# Side chains at the interface of a minibinder and a YdeI/OmpD-associated protein

We start with a minibinder of 87 residues: MKLSEVLEKYPDEFTAPIYEDYPGEDDSIEAWPSKSGKVLLAARENGEEYWAIVPESVFEEFLEEHEDYDFEEFRQASVELIERVNQ

It sits against a YdeI/OmpD-associated family protein from Actinomycetota, our target: MAGDLPTLTLADAADWDAWLAANPESPGAWLVIAKKSSTMRTPSYAETVEVALCHGWIDSQARRHDDDSYRQRYTPRRRRSPWSQTNRATAERLIAEARMRPAGLAQVEAAKADGRWEQP

The predicted pose of the binder on its target:
């Protein structure tokens, strides 16, 4: 097996951003995210999506982790990954704020070129 | 019947989820395997609750077919599956 994806327990979105910058060729990672009732310090789901979009990664499936947290899988966006309306809106805001990195911009350009961006 | 009532009625059948995704209070996806080879699949969309029991193989194929979907797209597909099963 090509090895399991790493499971990352990070303190905040800056740690996630740094990990993505250091691992551009990684096939994916699981992020541990605190459930609503938990006092664990983790990035929020919304923060992790925002940072992932900047690097051309997507939130995909999730799995149980324990009673206090779940695992959210993040992978590089693949050619066929649909672009939800929510993620398109977030990416547009990130572009307007000049926060998108080159890899994230490349993913947006690819989606525009192949018609995924224009879906209602 | 509400999802909570199903879980309470069968407390030894659906004991721990294998799939949990909680991006917000009004939107979620959860799945619980059973000892009988079934999966209780539940989705919440804008506060509306959808659930169905499907064979484990159906759920596994569904996961593989939607591996590259983000949460919003996967939730929409999950609601469609639930509605189709409950027809």
């Amino acid at each position: 097996m090509a090895g399991d994806l790493p499971t990352l327990t990070l303190a905040d979105a800056a740690d996630w951003d740094a990990w993505l910058a250091a691992n551009p060729e990684s096939p994916g990672a699981w992020l541990v995210i605190a459930k609503k009732s938990s006092t664990m310090r983790t990035p929020s789901y919304a923060e992790t999506v925002e940072v992932a979009l900047c690097h051309g990664w997507i939130d995909s499936q999730a799995r149980r982790h324990d009673d206090d947290s779940y695992r959210q899988r993040y992978t590089p966006r693949r050619r066929r990954s649909p672009w939800s309306q929510t993620n398109r809106a977030t990416a547009e805001r990130l572009i307007a704020e000049a926060r998108m990195r080159p890899a994230g911009l490349a993913q947006v350009e690819a989606a525009k070129a192949d018609g995924r961006w224009e879906q209602p | 019947m509400k999802l909570s009532e199903v879980l309470e009625k069968y407390p030894d059948e659906f004991t721990a989820p294998i799939y949990e995704d909680y991006p917000g209070e009004d939107d979620s996806i959860e799945a619980w395997p059973s000892k009988s080879g079934k999966v209780l699949l539940a989705a919440r969309e804008n506060g509306e609750e959808y659930w169905a029991i499907v064979p484990e193989s159906v759920f596994e194929e569904f996961l593989e077919e939607h591996e590259d979907y983000d949460f919003e797209e996967f939730r929409q597909a999950s609601v469609e599956l639930i509605e189709r099963v409950n027809q």

The binder makes contact in two patches. Its first strand and the following loop lie along target residues Gln61 to Arg64 and reach Lys35, Lys36, Tyr45 and Tyr70. Further along, an acidic loop and the third helix meet the target's Arg73, Arg78 and the stretch from Ser81 to Asn87. All the structures and outcomes we will discuss are computed, with no experiment behind them.

## 1. Phe71 to Met

Changing Phe71 to Met, in the third helix, is predicted to boost binding greatly. Phenylalanine only grazes the target's Tyr45 and Asp59. Methionine settles against Asp59, Ser60 and Gln61, and its backbone hydrogen-bonds to that of Asp59. A flexible side chain may fit this target strand better than a rigid ring. This candidate becomes the running best.

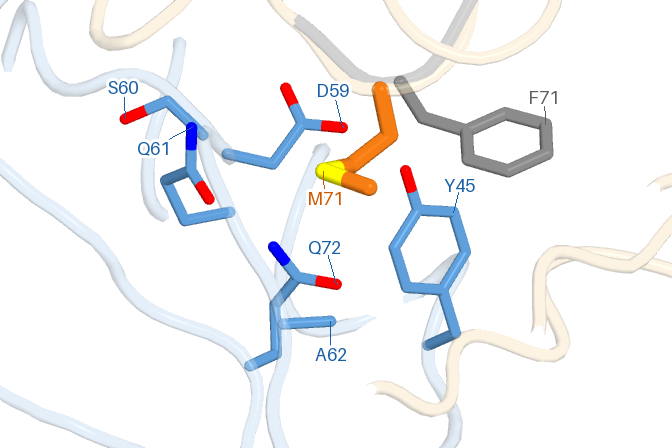
Phe71 to Met near target Tyr45 and Asp59 to Gln61, with the old side chain gray, the new one orange and target residues blue. These views use one predicted model apiece and draw its polar contacts as dashes; the discussion ignores those that don't recur across predictions.

## 2. Glu73 to Leu

With Glu73 to Leu, in the same helix, the design is more likely to bind, by the model. Both side chains rest on the target's Pro82 and Ser84, but leucine also reaches Trp83. Those rings plausibly prefer a nonpolar neighbor to a charge. We carry Leu73 forward.

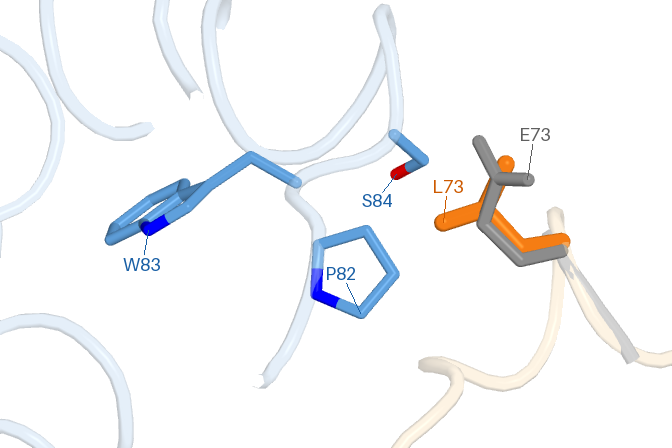
Glu73 to Leu beside target Pro82, Trp83 and Ser84.

## 3. Glu20 to Trp

On the first strand, Glu20 to Trp is predicted to diminish binding. Glutamate forms a salt bridge with target Lys35 and leans on Arg64; tryptophan trades these for Tyr70. Neighboring binder residues lose contacts too, suggesting that the ring disturbs the strand. We keep glutamate.

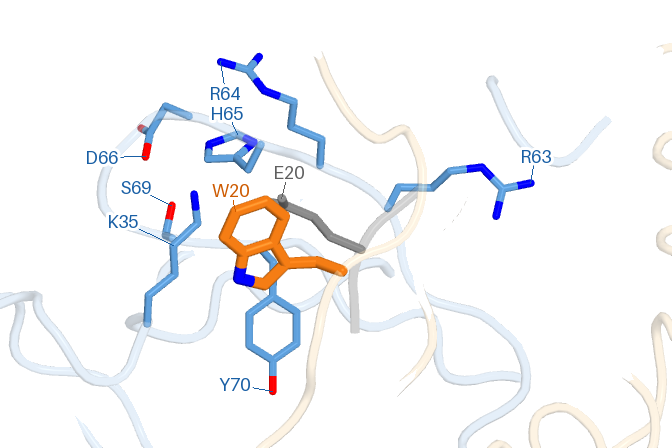
Glu20 to Trp among target Lys35, Arg64 and Tyr70.

## 4. Glu20 to Ala

Glu20 to Ala also leaves the design less likely to bind, by the model. Alanine still touches target Arg64 but cannot pair with Lys35, and binder Tyr22 loses its backbone hydrogen bond to target Tyr70. Since small and large replacements both suffer, the missing charge is a likely cause.

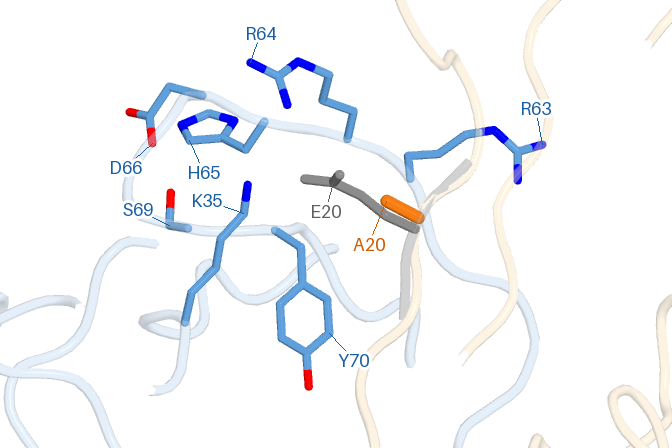
Glu20 to Ala with target Lys35, Arg64 and Tyr70.

## 5. Asp68 to His

Next comes Asp68 to His, in the acidic loop, and the prediction is diminished binding. Aspartate makes a salt bridge with target Arg78 and a backbone hydrogen bond to Ser81. Histidine merely rests against Arg78, so this basic area appears to favor an acid. Asp68 stays.

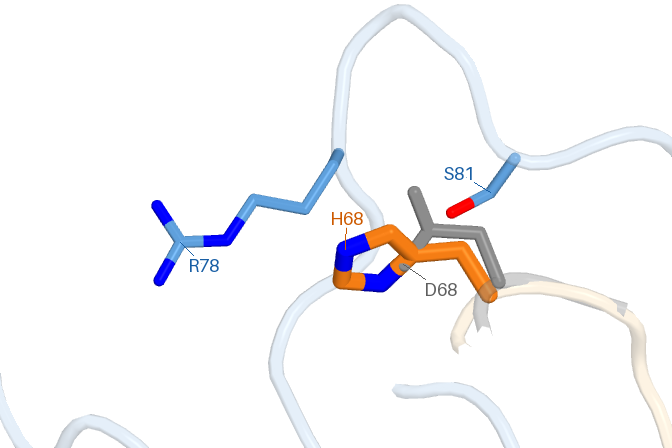
Asp68 to His beside target Arg78 and Ser81.

## 6. Leu63 to His

In the second helix, Leu63 to His gives a candidate less likely to bind, by the model. Leucine just brushes target Gln61 and Arg63. Histidine sits more firmly on Gln61, but binder Glu67 loses its salt bridge to target Arg73, which may outweigh the gain.

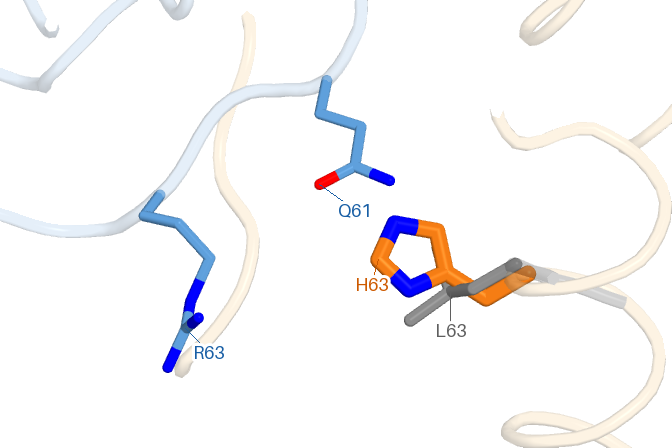
Leu63 to His near target Gln61 and Arg63.

## 7. Tyr22 to Trp

Tyr22 to Trp, in the loop after the first strand, leaves predicted binding about the same. Tyrosine lies against target Lys35 and Tyr70, with a backbone hydrogen bond to the latter, whereas tryptophan hardly reaches Tyr70. A new contact between binder Met71 and target Gln72 may compensate. The running best stands.

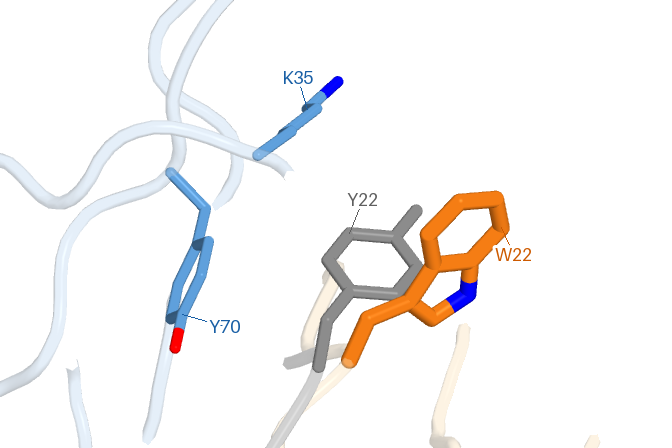
Tyr22 to Trp beside target Lys35 and Tyr70.

## 8. Glu72 to Tyr

Back in the third helix, Glu72 to Tyr is predicted neither to boost nor to diminish binding. Tyrosine keeps the contact with target Ser84 and replaces a hydrogen bond to Thr86 with packing. It looks like an even trade, and we retain glutamate.

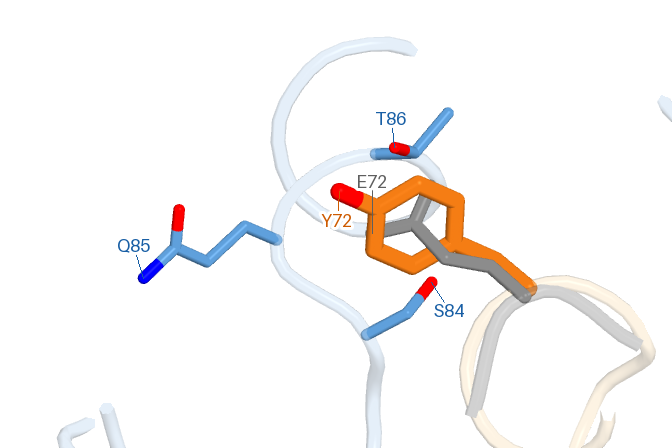
Glu72 to Tyr by target Ser84, Gln85 and Thr86.

## 9. Leu63 to Tyr

Substituting Leu63 to Tyr is predicted to diminish binding. Like histidine, tyrosine turns a light touch on target Gln61 into firmer contact. This time binder Tyr19 loses its hold on target Gln61 and Ala62. Either ring seems to come at another residue's expense, so leucine remains.

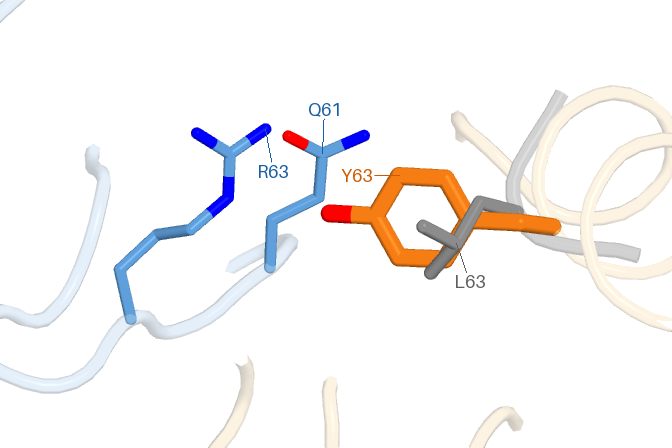
Leu63 to Tyr near target Gln61 and Arg63.

## 10. Asp21 to Phe

Asp21 to Phe, on the first strand, makes the design more likely to bind, by the model. Aspartate touches only target Ala62, while phenylalanine also meets Tyr45 and Tyr70, an aromatic setting that probably suits it. Although binder Asp68 loses its backbone hydrogen bond to target Ser81, this is our new running best.

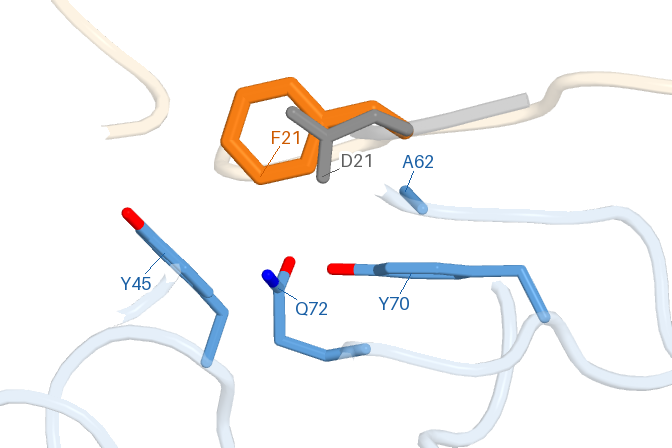
Asp21 to Phe among target Tyr45, Ala62, Tyr70 and Gln72.

## 11. Glu67 to Asp

Shorten Glu67 to Asp, in the acidic loop, and predicted binding holds steady. Aspartate preserves the salt bridge and backbone hydrogen bond to target Arg73, so either acid seems adequate. An added bridge to target Arg78 brings no evident benefit, and Glu67 stays.

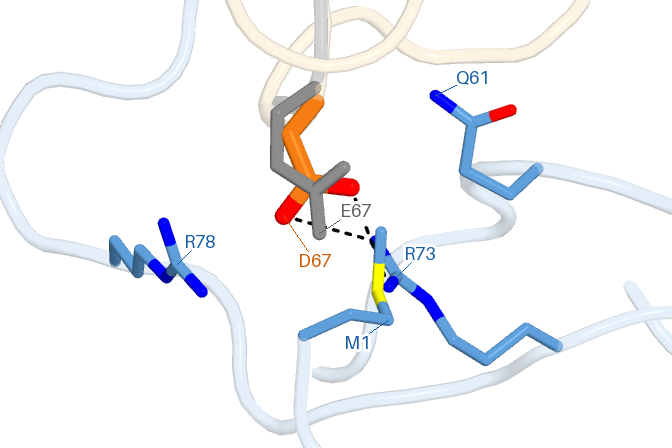
Glu67 to Asp with target Gln61, Arg73 and Arg78.

## 12. Glu20 to Leu

With Glu20 to Leu, the candidate is far less likely to bind, by the model. Leucine gives up target Lys35 and Arg64 and only skims Ala62 and Arg63. Binder Ile18 loses its backbone pairing with target Arg64, while binder Tyr19 pairs with Arg63. Beyond losing a charge, the strand appears to slip along its partner.

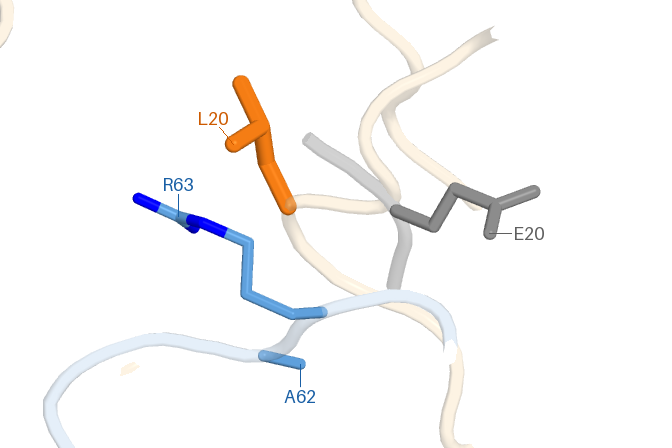
Glu20 to Leu near target Ala62 and Arg63, with the old binder laid onto the new pose.

## 13. Ile18 to Val

On the same strand, Ile18 to Val makes little difference to predicted binding. Both residues hydrogen-bond to target Arg64 backbone to backbone, which presumably explains why trimming the side chain is tolerated. We keep isoleucine.

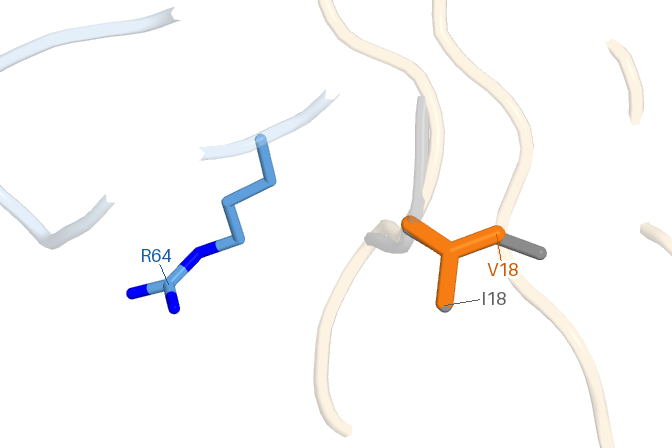
Ile18 to Val beside target Arg64.

## 14. Tyr19 to Gly

One position along, Tyr19 to Gly is predicted to diminish binding. Tyrosine covers target Gln61, Ala62 and Arg63, hydrogen-bonding to Gln61 and the backbone of Ala62. Glycine makes only glancing contact, and its flexibility may also loosen the strand. Tyr19 remains.

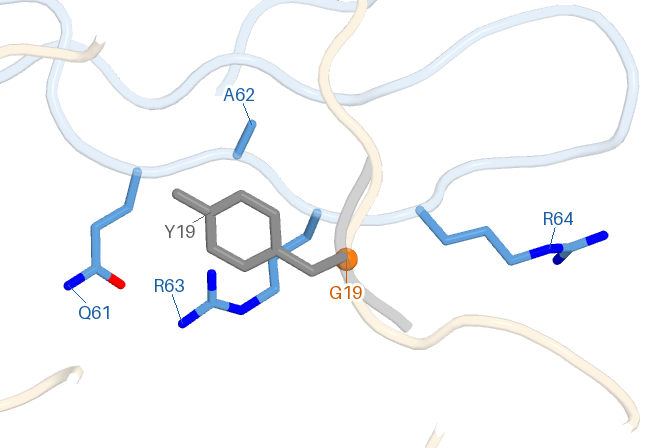
Tyr19 to Gly along target Gln61 to Arg64.

## 15. Tyr22 to Glu

After Tyr22 to Glu, the design is about as likely to bind as the running best, by the model. Glutamate keeps tyrosine's contacts with target Lys35 and Tyr70 and adds a hydrogen bond to the backbone of Lys36. The ring seems dispensable, but the substitution is not adopted.

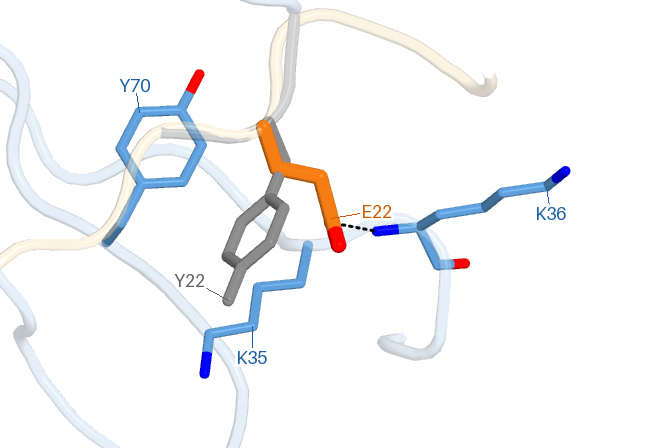
Tyr22 to Glu with target Lys35, Lys36 and Tyr70.

## 16. Tyr22 to Ile

Tyr22 to Ile likewise leaves predicted binding level. Isoleucine lies against target Lys35 and Tyr70 without the backbone hydrogen bond. This position apparently accepts aromatic, acidic and aliphatic side chains alike, and we stay with tyrosine.

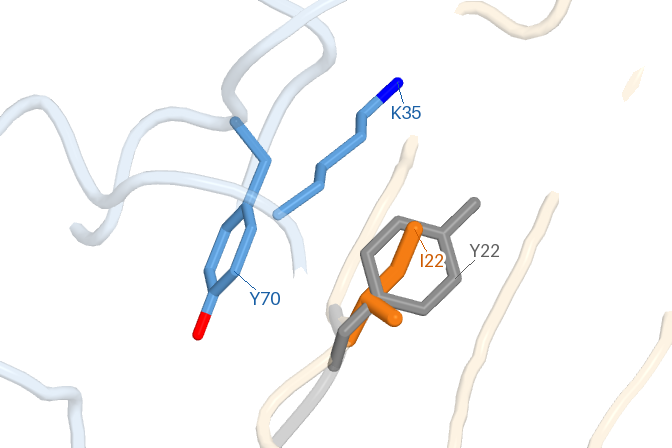
Tyr22 to Ile beside target Lys35 and Tyr70.

## 17. Glu25 to Asn

Further along that loop, Glu25 to Asn has no clear effect on predicted binding. Glutamate forms a salt bridge with target Lys36, whereas asparagine finds no lasting partner. Binder Asp26 takes over the bridge, which may cover the loss. The running best is unchanged.

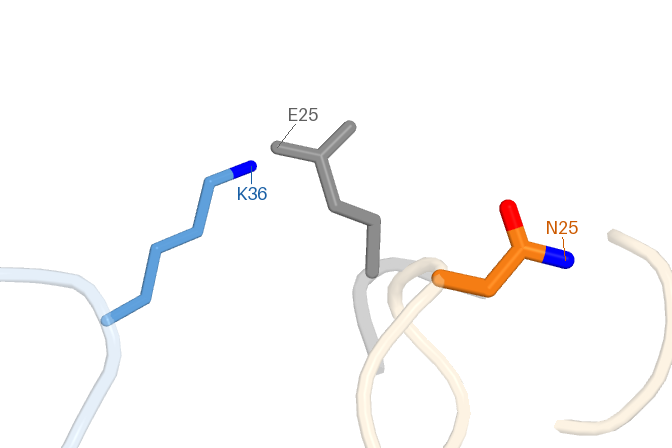
Glu25 to Asn near target Lys36.

## 18. Pro23 to Leu

Pro23 to Leu, also in that loop, yields a candidate about equally likely to bind, by the model. Each side chain rests on target Tyr45, suggesting that either nonpolar surface will serve. Proline stays.

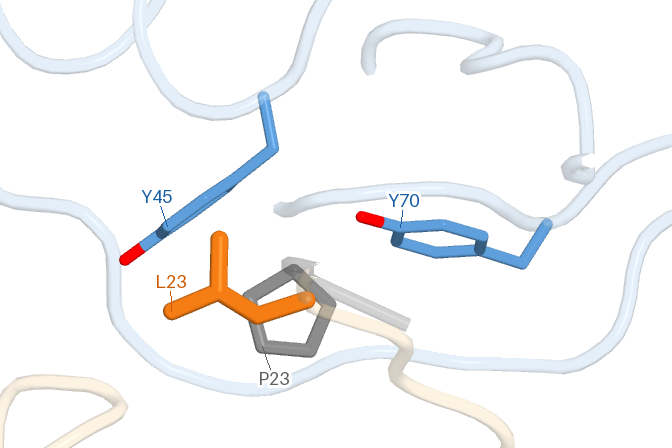
Pro23 to Leu beside target Tyr45 and Tyr70.

## What this target wants

The best design of the series combines Phe71 to Met, Glu73 to Leu and Asp21 to Phe. By the model, it is far more likely to bind than the start, and its interface is predicted with confidence.

Here is its sequence: MKLSEVLEKYPDEFTAPIYEFYPGEDDSIEAWPSKSGKVLLAARENGEEYWAIVPESVFEEFLEEHEDYDMELFRQASVELIERVNQ

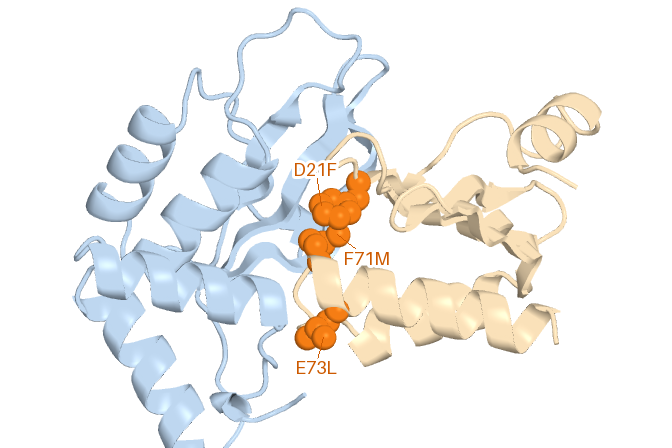
The whole final complex, with the target pale blue, the binder pale orange, and binder Phe21, Met71 and Leu73 as orange spheres.

So what do the predictions favor? First, well-fitted nonpolar side chains: a flexible methionine at binder position 71 against target Asp59 to Gln61, leucine at 73 by target Pro82, and an aromatic ring at 21 against target Tyr45 and Tyr70. Second, a strand paired through the backbone of position 18 with target Arg64, with tyrosine kept at 19. Third, acids facing the target's basic residues: glutamate at 20 for Lys35, aspartate at 68 near Arg78 and Arg80, and either acid at 67 for Arg73.

Binder positions 18, 22, 23, 25 and 72 tolerate the substitutions tried. The predictions argue against removing the charge at 20 or 68, stripping the side chain from 19, or placing a ring at 63, where closer local contact comes with losses elsewhere.